# Tuning a nanobody against a DUF1643 protein

The nanobody covers a surface of helices and adjoining loops on a DUF1643 domain-containing protein from Bacillales. Acidic, basic and hydrophobic side chains all lie within this patch.

Target sequence: MFDSSSELDCKYRYLLKCDWDISLPKVTFVMLNPSVADTNICDPTLSRCINYAKKWGYGGINAVNLFAYISTDPKQLKKKTDPVGKLNDKYIIEAVEDSKLVVFAWGTEYGKLNNRNRKVVALLKTYKPHCLKKTKDGDPSHPLYLSKDLTPISY

Starting nanobody: QVQLVESGGGVVQAGGSLRLSCAASGSIDDLDVIAWYRQAPGNVRRLVAAILIEYNYTNYEDSVRGRFTISRDNAENTVSLQMNSLKPEDTAIYYCNVTYVDDESGDITDSWGQGTQVTVSS

A model of the two together, with the target as the first chain:
Amino acid sequence: MFDSSSELDCKYRYLLKCDWDISLPKVTFVMLNPSVADTNICDPTLSRCINYAKKWGYGGINAVNLFAYISTDPKQLKKKTDPVGKLNDKYIIEAVEDSKLVVFAWGTEYGKLNNRNRKVVALLKTYKPHCLKKTKDGDPSHPLYLSKDLTPISY
Amino acid sequence: QVQLVESGGGVVQAGGSLRLSCAASGSIDDLDVIAWYRQAPGNVRRLVAAILIEYNYTNYEDSVRGRFTISRDNAENTVSLQMNSLKPEDTAIYYCNVTYVDDESGDITDSWGQGTQVTVSS
């Protein structure tokens, strides 16, 4: 269901869309978890993703997450019984189907909770996912503090 | 680790049909993705069709869309590729592939079958 860019449950945000040129293809970014419930152009992570997509020649982004649970503190994910959210995989798959490029960017440490990072990597294998950069442990780097001029590499 | 056996390959005239089958040693309900790949001589192995098991979501390479159908049979614990309107360029070894997160290690596991030859004569 993609009629709305907001979550179906107020504790979860499954999908955020930001479009600036509908004639161009979209990029899906798969991040860790949402920090706020709705669109927030002041969010540094979202702003960086939008700027990358613009530089790469895309017309919009879909922002999805390993965990749909809304929290500014990723430590809270460990305390939640269901940090993923029941609809999250459906929204991830549909966002990826709506895009020409998939970029993993969930950073270190927290993506490993309950093997969630590995589940999403397996689930999305056939969509040829990319990342901005890999960390020492093979995680896809978070967008902040990376060069503004990166291009996607295979993940 | 899941073991895979492909069957159903063979020689067929252009315009004909074949049905490939992939049998899995474990329950297919425990797998994340089952896919068919093909490899023509001198080329890399390329995706043909995939099914995301939990969500019953399918996707296809553009050149086979509308001609090929990937489907699952839970009773037989198999995934099949129905190939209609076959063309000589469909000639290849077809491989079944499964991807899943291993319950014990937590690692992503890929398993491949041995392959089955499909030859389409003009």

All structures and changes in binding described here are computed predictions, and none has been checked by experiment. Numbering is sequential along each chain and follows no antibody scheme. Every swap is in the binder, and each mutant is built on the running best and compared with it.

## L52I + S105T

Q: In CDR2, L52 rests against target I93 and L123, while S105 in CDR3 grazes target R118. What does L52I + S105T do?

A: The predicted effect is positive, and both swaps carry forward. I52 keeps target I93, though it and binder Y55 lose target L123 in this model. T105 still only grazes target R118. The contacts do not explain the gain, and neither swap can be credited alone.

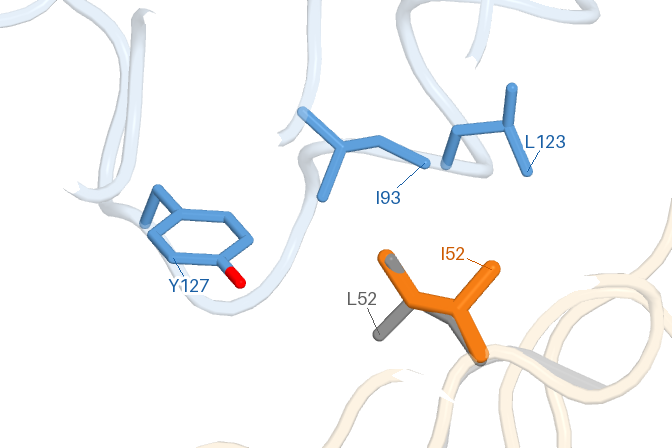
L52I beside target I93, L123 and Y127, with the old side chain gray, the new one orange and target residues blue. Only one of the repeated predictions is pictured each time, with dashes for its possible hydrogen bonds; the description keeps to bonds found in a majority of the models.

## I34A + D107E

Q: I34 in CDR1 has no lasting target contact, and D107 in CDR3 forms a salt bridge with target R118. How does I34A + D107E fare?

A: The predicted effect is neutral, so the running best stands. E107 keeps the bridge, A34 stays out of contact, and binder D32 picks up target A122. Either acid seems able to reach the flexible arginine.

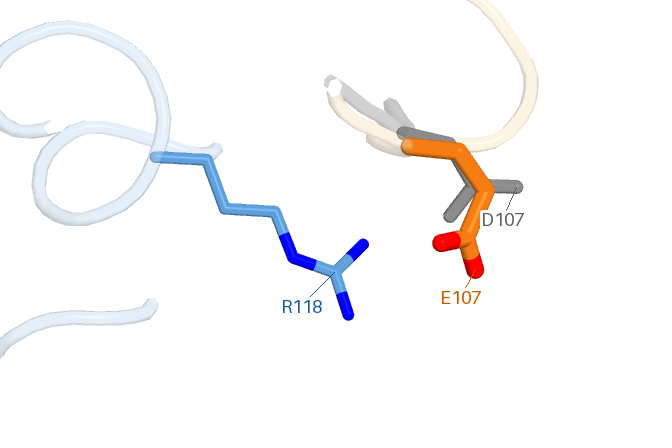
D107E beside target R118.

## D32E + Y57R

Q: D32 in CDR1 pairs with target K119. Y57 in CDR2 lies against target I93 and E94, hydrogen bonding to the latter. What follows from D32E + Y57R?

A: Both swaps are kept, as the predicted effect is positive. E32 retains the salt bridge and settles against target K119 and A122. R57 still touches target I93 and forms salt bridges with E94 and E97. A positive charge plausibly suits this acidic patch, though either swap may contribute.

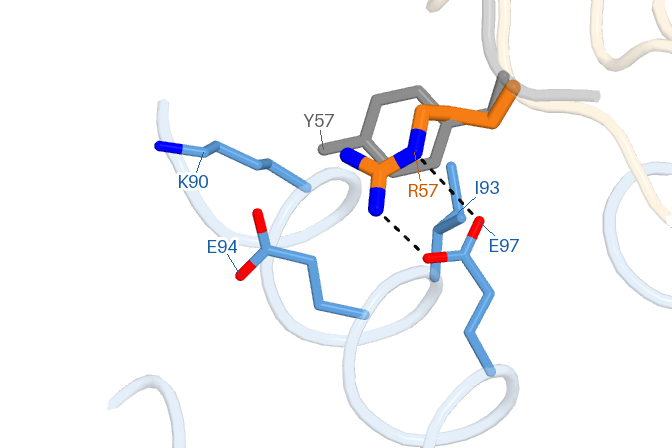
Y57R among target K90, I93, E94 and E97.

## R57K

Q: Binder R57 touches target I93 and pairs with E94 and E97. What happens with R57K?

A: The predicted effect is strongly negative. K57 keeps target I93 but loses the salt bridges. Charge alone appears insufficient: arginine's longer reach and broad guanidinium group probably let it span the acids.

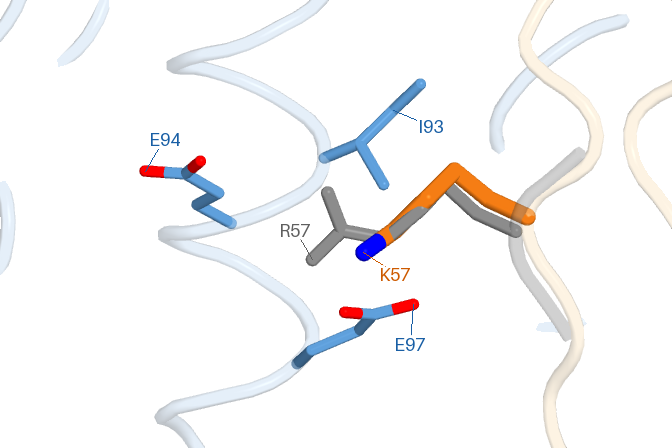
R57K with target I93, E94 and E97.

## E32W

Q: Binder E32 contacts target K119 and A122, forming a salt bridge with the lysine. What does E32W bring?

A: It has a large negative predicted effect. W32 touches the same residues without the bridge. Binder E54 also loses its bridge to target K119, and T105 its hydrogen bond to target R118. The bulky ring may unsettle these contacts, outweighing a new bond from binder N59 to the target T126 backbone and relief of repulsion between E54 and target D89.

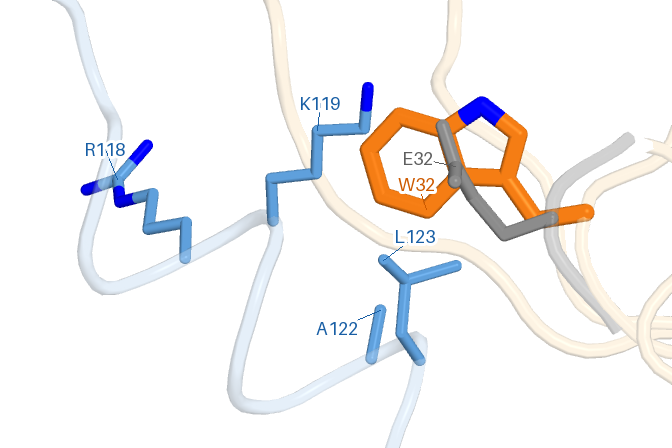
E32W near target R118, K119, A122 and L123.

## R57T + T58S

Q: Binder R57 bridges to target E94 and E97, while its neighbour T58 brushes target E97 and Y127. How does R57T + T58S compare?

A: Here the predicted effect is strongly negative. T57 touches target I93 and E97, but, being short and uncharged, makes no salt bridges. S58 only brushes target E97, so the lost bridges are the likelier cause.

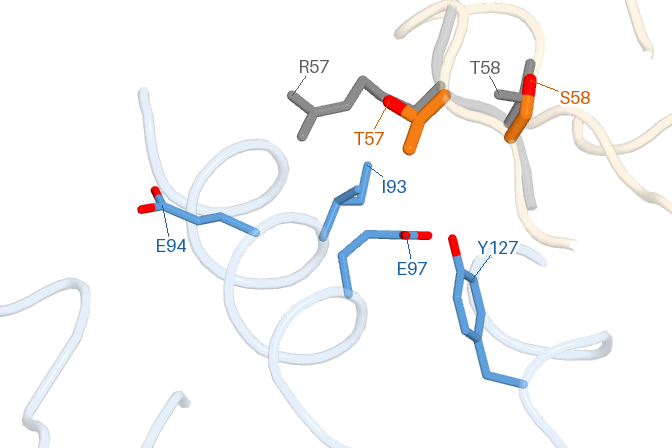
R57T + T58S with target I93, E94, E97 and Y127.

## V101L

Q: V101 in CDR3 only just reaches target R118, K119 and A122. What does V101L change?

A: The predicted effect is positive, and L101 joins the running best. It nestles against target R118 and K119. Leucine's extra length probably lets it meet the hydrocarbon stems of these charged side chains.

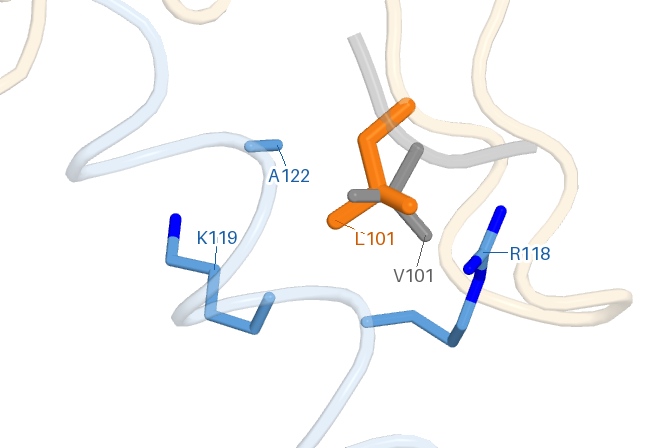
V101L beside target R118, K119 and A122.

## N59L

Q: N59 in CDR2 hydrogen bonds to target T126 and leans on Y127. What comes of N59L?

A: A strongly negative effect is predicted. L59 touches target T126 and Y127, but its side chain cannot hydrogen bond. This spot seems to need a polar partner more than added hydrophobic contact.

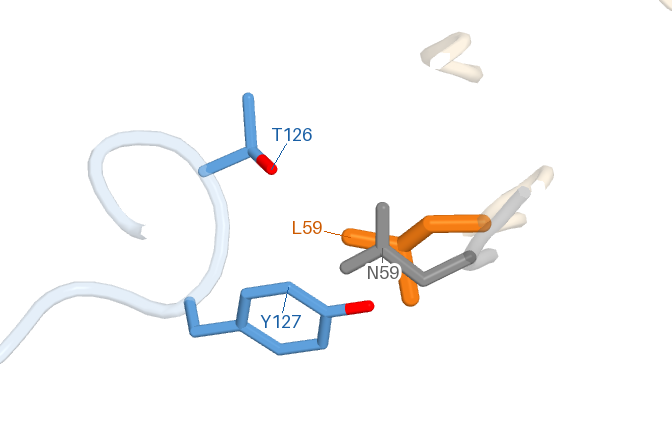
N59L beside target T126 and Y127.

## A50Y + T105N

Q: A50 in CDR2 sits against target T126, and binder T105 skims target N115. How does A50Y + T105N do?

A: Its predicted effect is strongly negative. Y50 hydrogen bonds to target E97 and Y127, and N105 makes a backbone hydrogen bond with target R118. However, position 50 leaves target T126, and binder N59 loses target Y127, where Y50 now rests. The ring may crowd an existing fit.

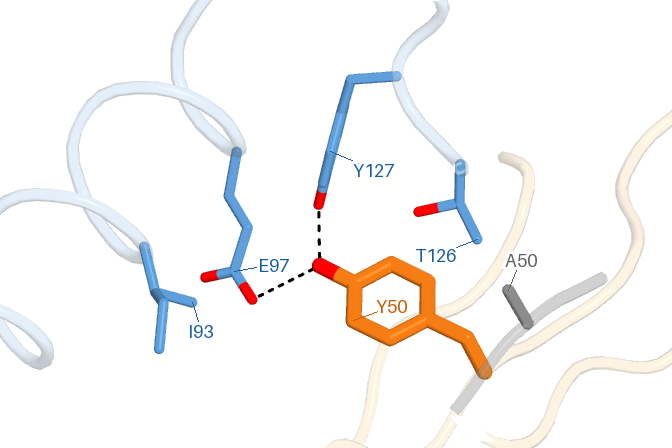
A50Y among target I93, E97, T126 and Y127.

## E54N + L101V

Q: E54 in CDR2 forms a salt bridge with target K119, and binder L101 lies along target R118 and K119. What does E54N + L101V do?

A: The predicted effect is negative. N54 has no lasting target contact, V101 keeps only target K119, and binder I108 loses target A122. Undoing the earlier leucine gain probably costs something, and the lost bridge may too.

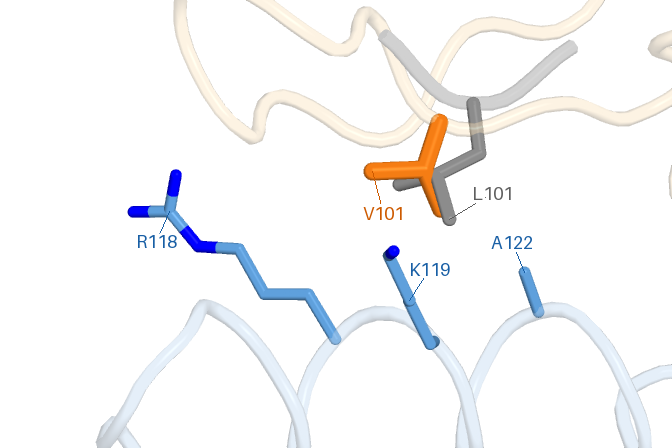
L101V beside target R118, K119 and A122.

## A50Y + T58V

Q: Binder A50 contacts target T126, while T58 lightly touches target E97 and Y127. What about A50Y + T58V?

A: The prediction is a large negative effect. Y50 again bonds to target E97 and Y127, and V58 makes no stable contact. Binder N59 loses target Y127, and framework L47 loses target T126. A50Y is never tested alone, but the recurring setback points to its bulk.

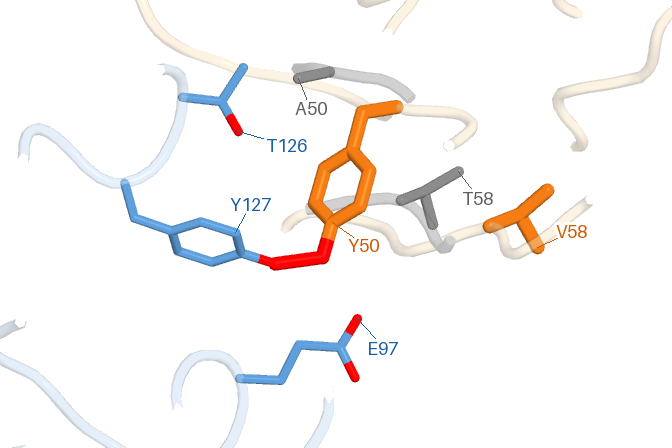
A50Y + T58V with target E97, T126 and Y127.

## N97W + T105N

Q: In CDR3, N97 hydrogen bonds to target K125, and T105 skims target N115. What results from N97W + T105N?

A: This mutant has a negative predicted effect. W97 lies against target K125 and T126 without the hydrogen bond, and binder T99 loses its close fit to K125. N105 gains a backbone bond with target R118. Disturbing the lysine's polar surroundings is a plausible cause.

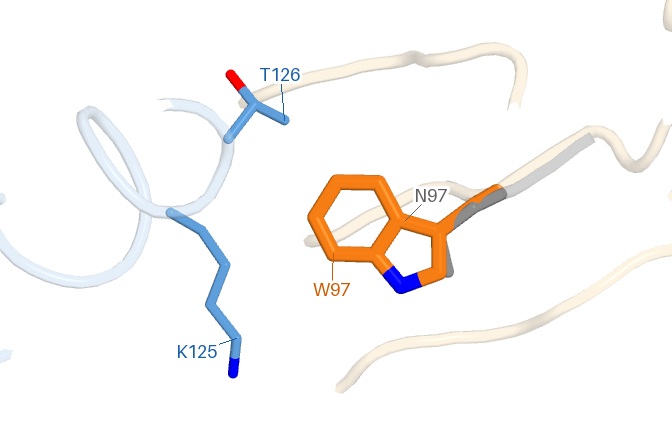
N97W beside target K125 and T126.

## E32A + T58D

Q: Binder E32 pairs with target K119 and touches A122, while T58 brushes target E97 and Y127. Where does E32A + T58D land?

A: The predicted effect is neutral, and neither swap is kept. A32 merely grazes target A122, and D58 target E97. Unless D58 compensates, the E32 bridge is dispensable, suggesting that tryptophan's problem here is its size.

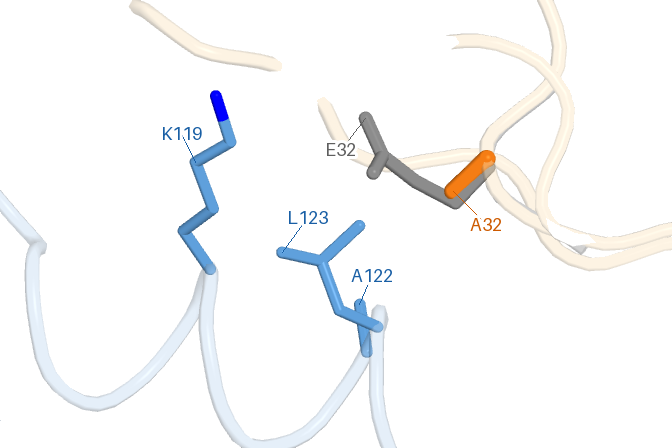
E32A near target K119, A122 and L123.

## R57Q + T99V

Q: Binder R57 pairs with target E94 and E97, and T99 in CDR3 hydrogen bonds to target K125. How does R57Q + T99V turn out?

A: The effect is predicted to be strongly negative. Q57 retains only target I93, while V99 touches target A122 and K125 without a hydrogen bond. The lost salt bridges probably matter, and valine's share cannot be separated.

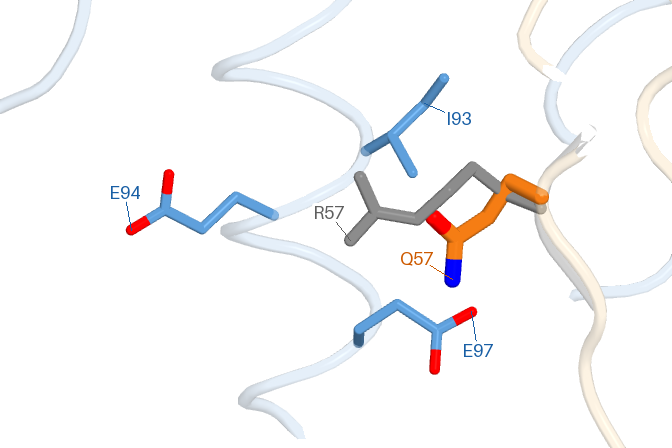
R57Q with target I93, E94 and E97.

## R57K + G106T

Q: Binder R57 bridges to target E94 and E97, and G106 in CDR3 makes a backbone hydrogen bond with target R118. What does R57K + G106T give?

A: The predicted effect is negative. K57 again loses the bridges. T106 keeps the backbone bond, adds a hydrogen bond to target R118 and touches N115. These additions may soften the loss seen with R57K alone, although the running best has since changed.

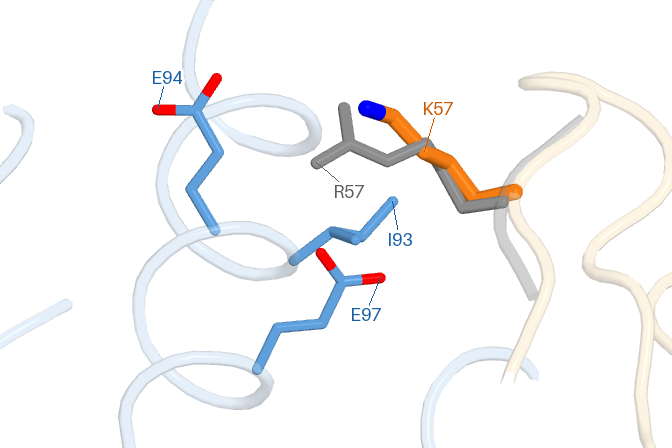
R57K beside target I93, E94 and E97.

## The overall best design

The best design carries D32E + L52I + Y57R + V101L + S105T. Relative to the start, the predicted effect is strongly positive, and the interface is modelled with confidence.

Final nanobody: QVQLVESGGGVVQAGGSLRLSCAASGSIDDLEVIAWYRQAPGNVRRLVAAIIIEYNRTNYEDSVRGRFTISRDNAENTVSLQMNSLKPEDTAIYYCNVTYLDDETGDITDSWGQGTQVTVSS

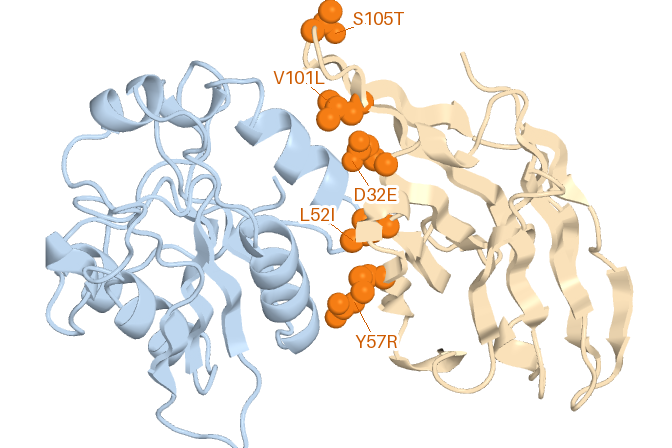
The final complex, with the target pale blue, the binder pale orange and side chains that differ from the start as orange spheres.

## What this target wants

The predictions most clearly favor arginine at binder position 57, facing target E94 and E97, leucine at 101 against target R118 and K119, and asparagine at 59 for its bond to target T126. Evidence from paired swaps also favors a small residue at 50, an acid at 54 for target K119, and compact polar residues at 97 and 99 around target K125.

In the final model, binder I52 and Y55 cover target I93 and L123, binder I108 covers target V121 and A122, and binder D110 pairs with target K125, though no swap isolates these roles.

The predictions disfavor replacing R57, even with lysine, trading hydrogen bonds for hydrophobic contact, and placing large aromatic rings at binder positions 32, 50 or 97.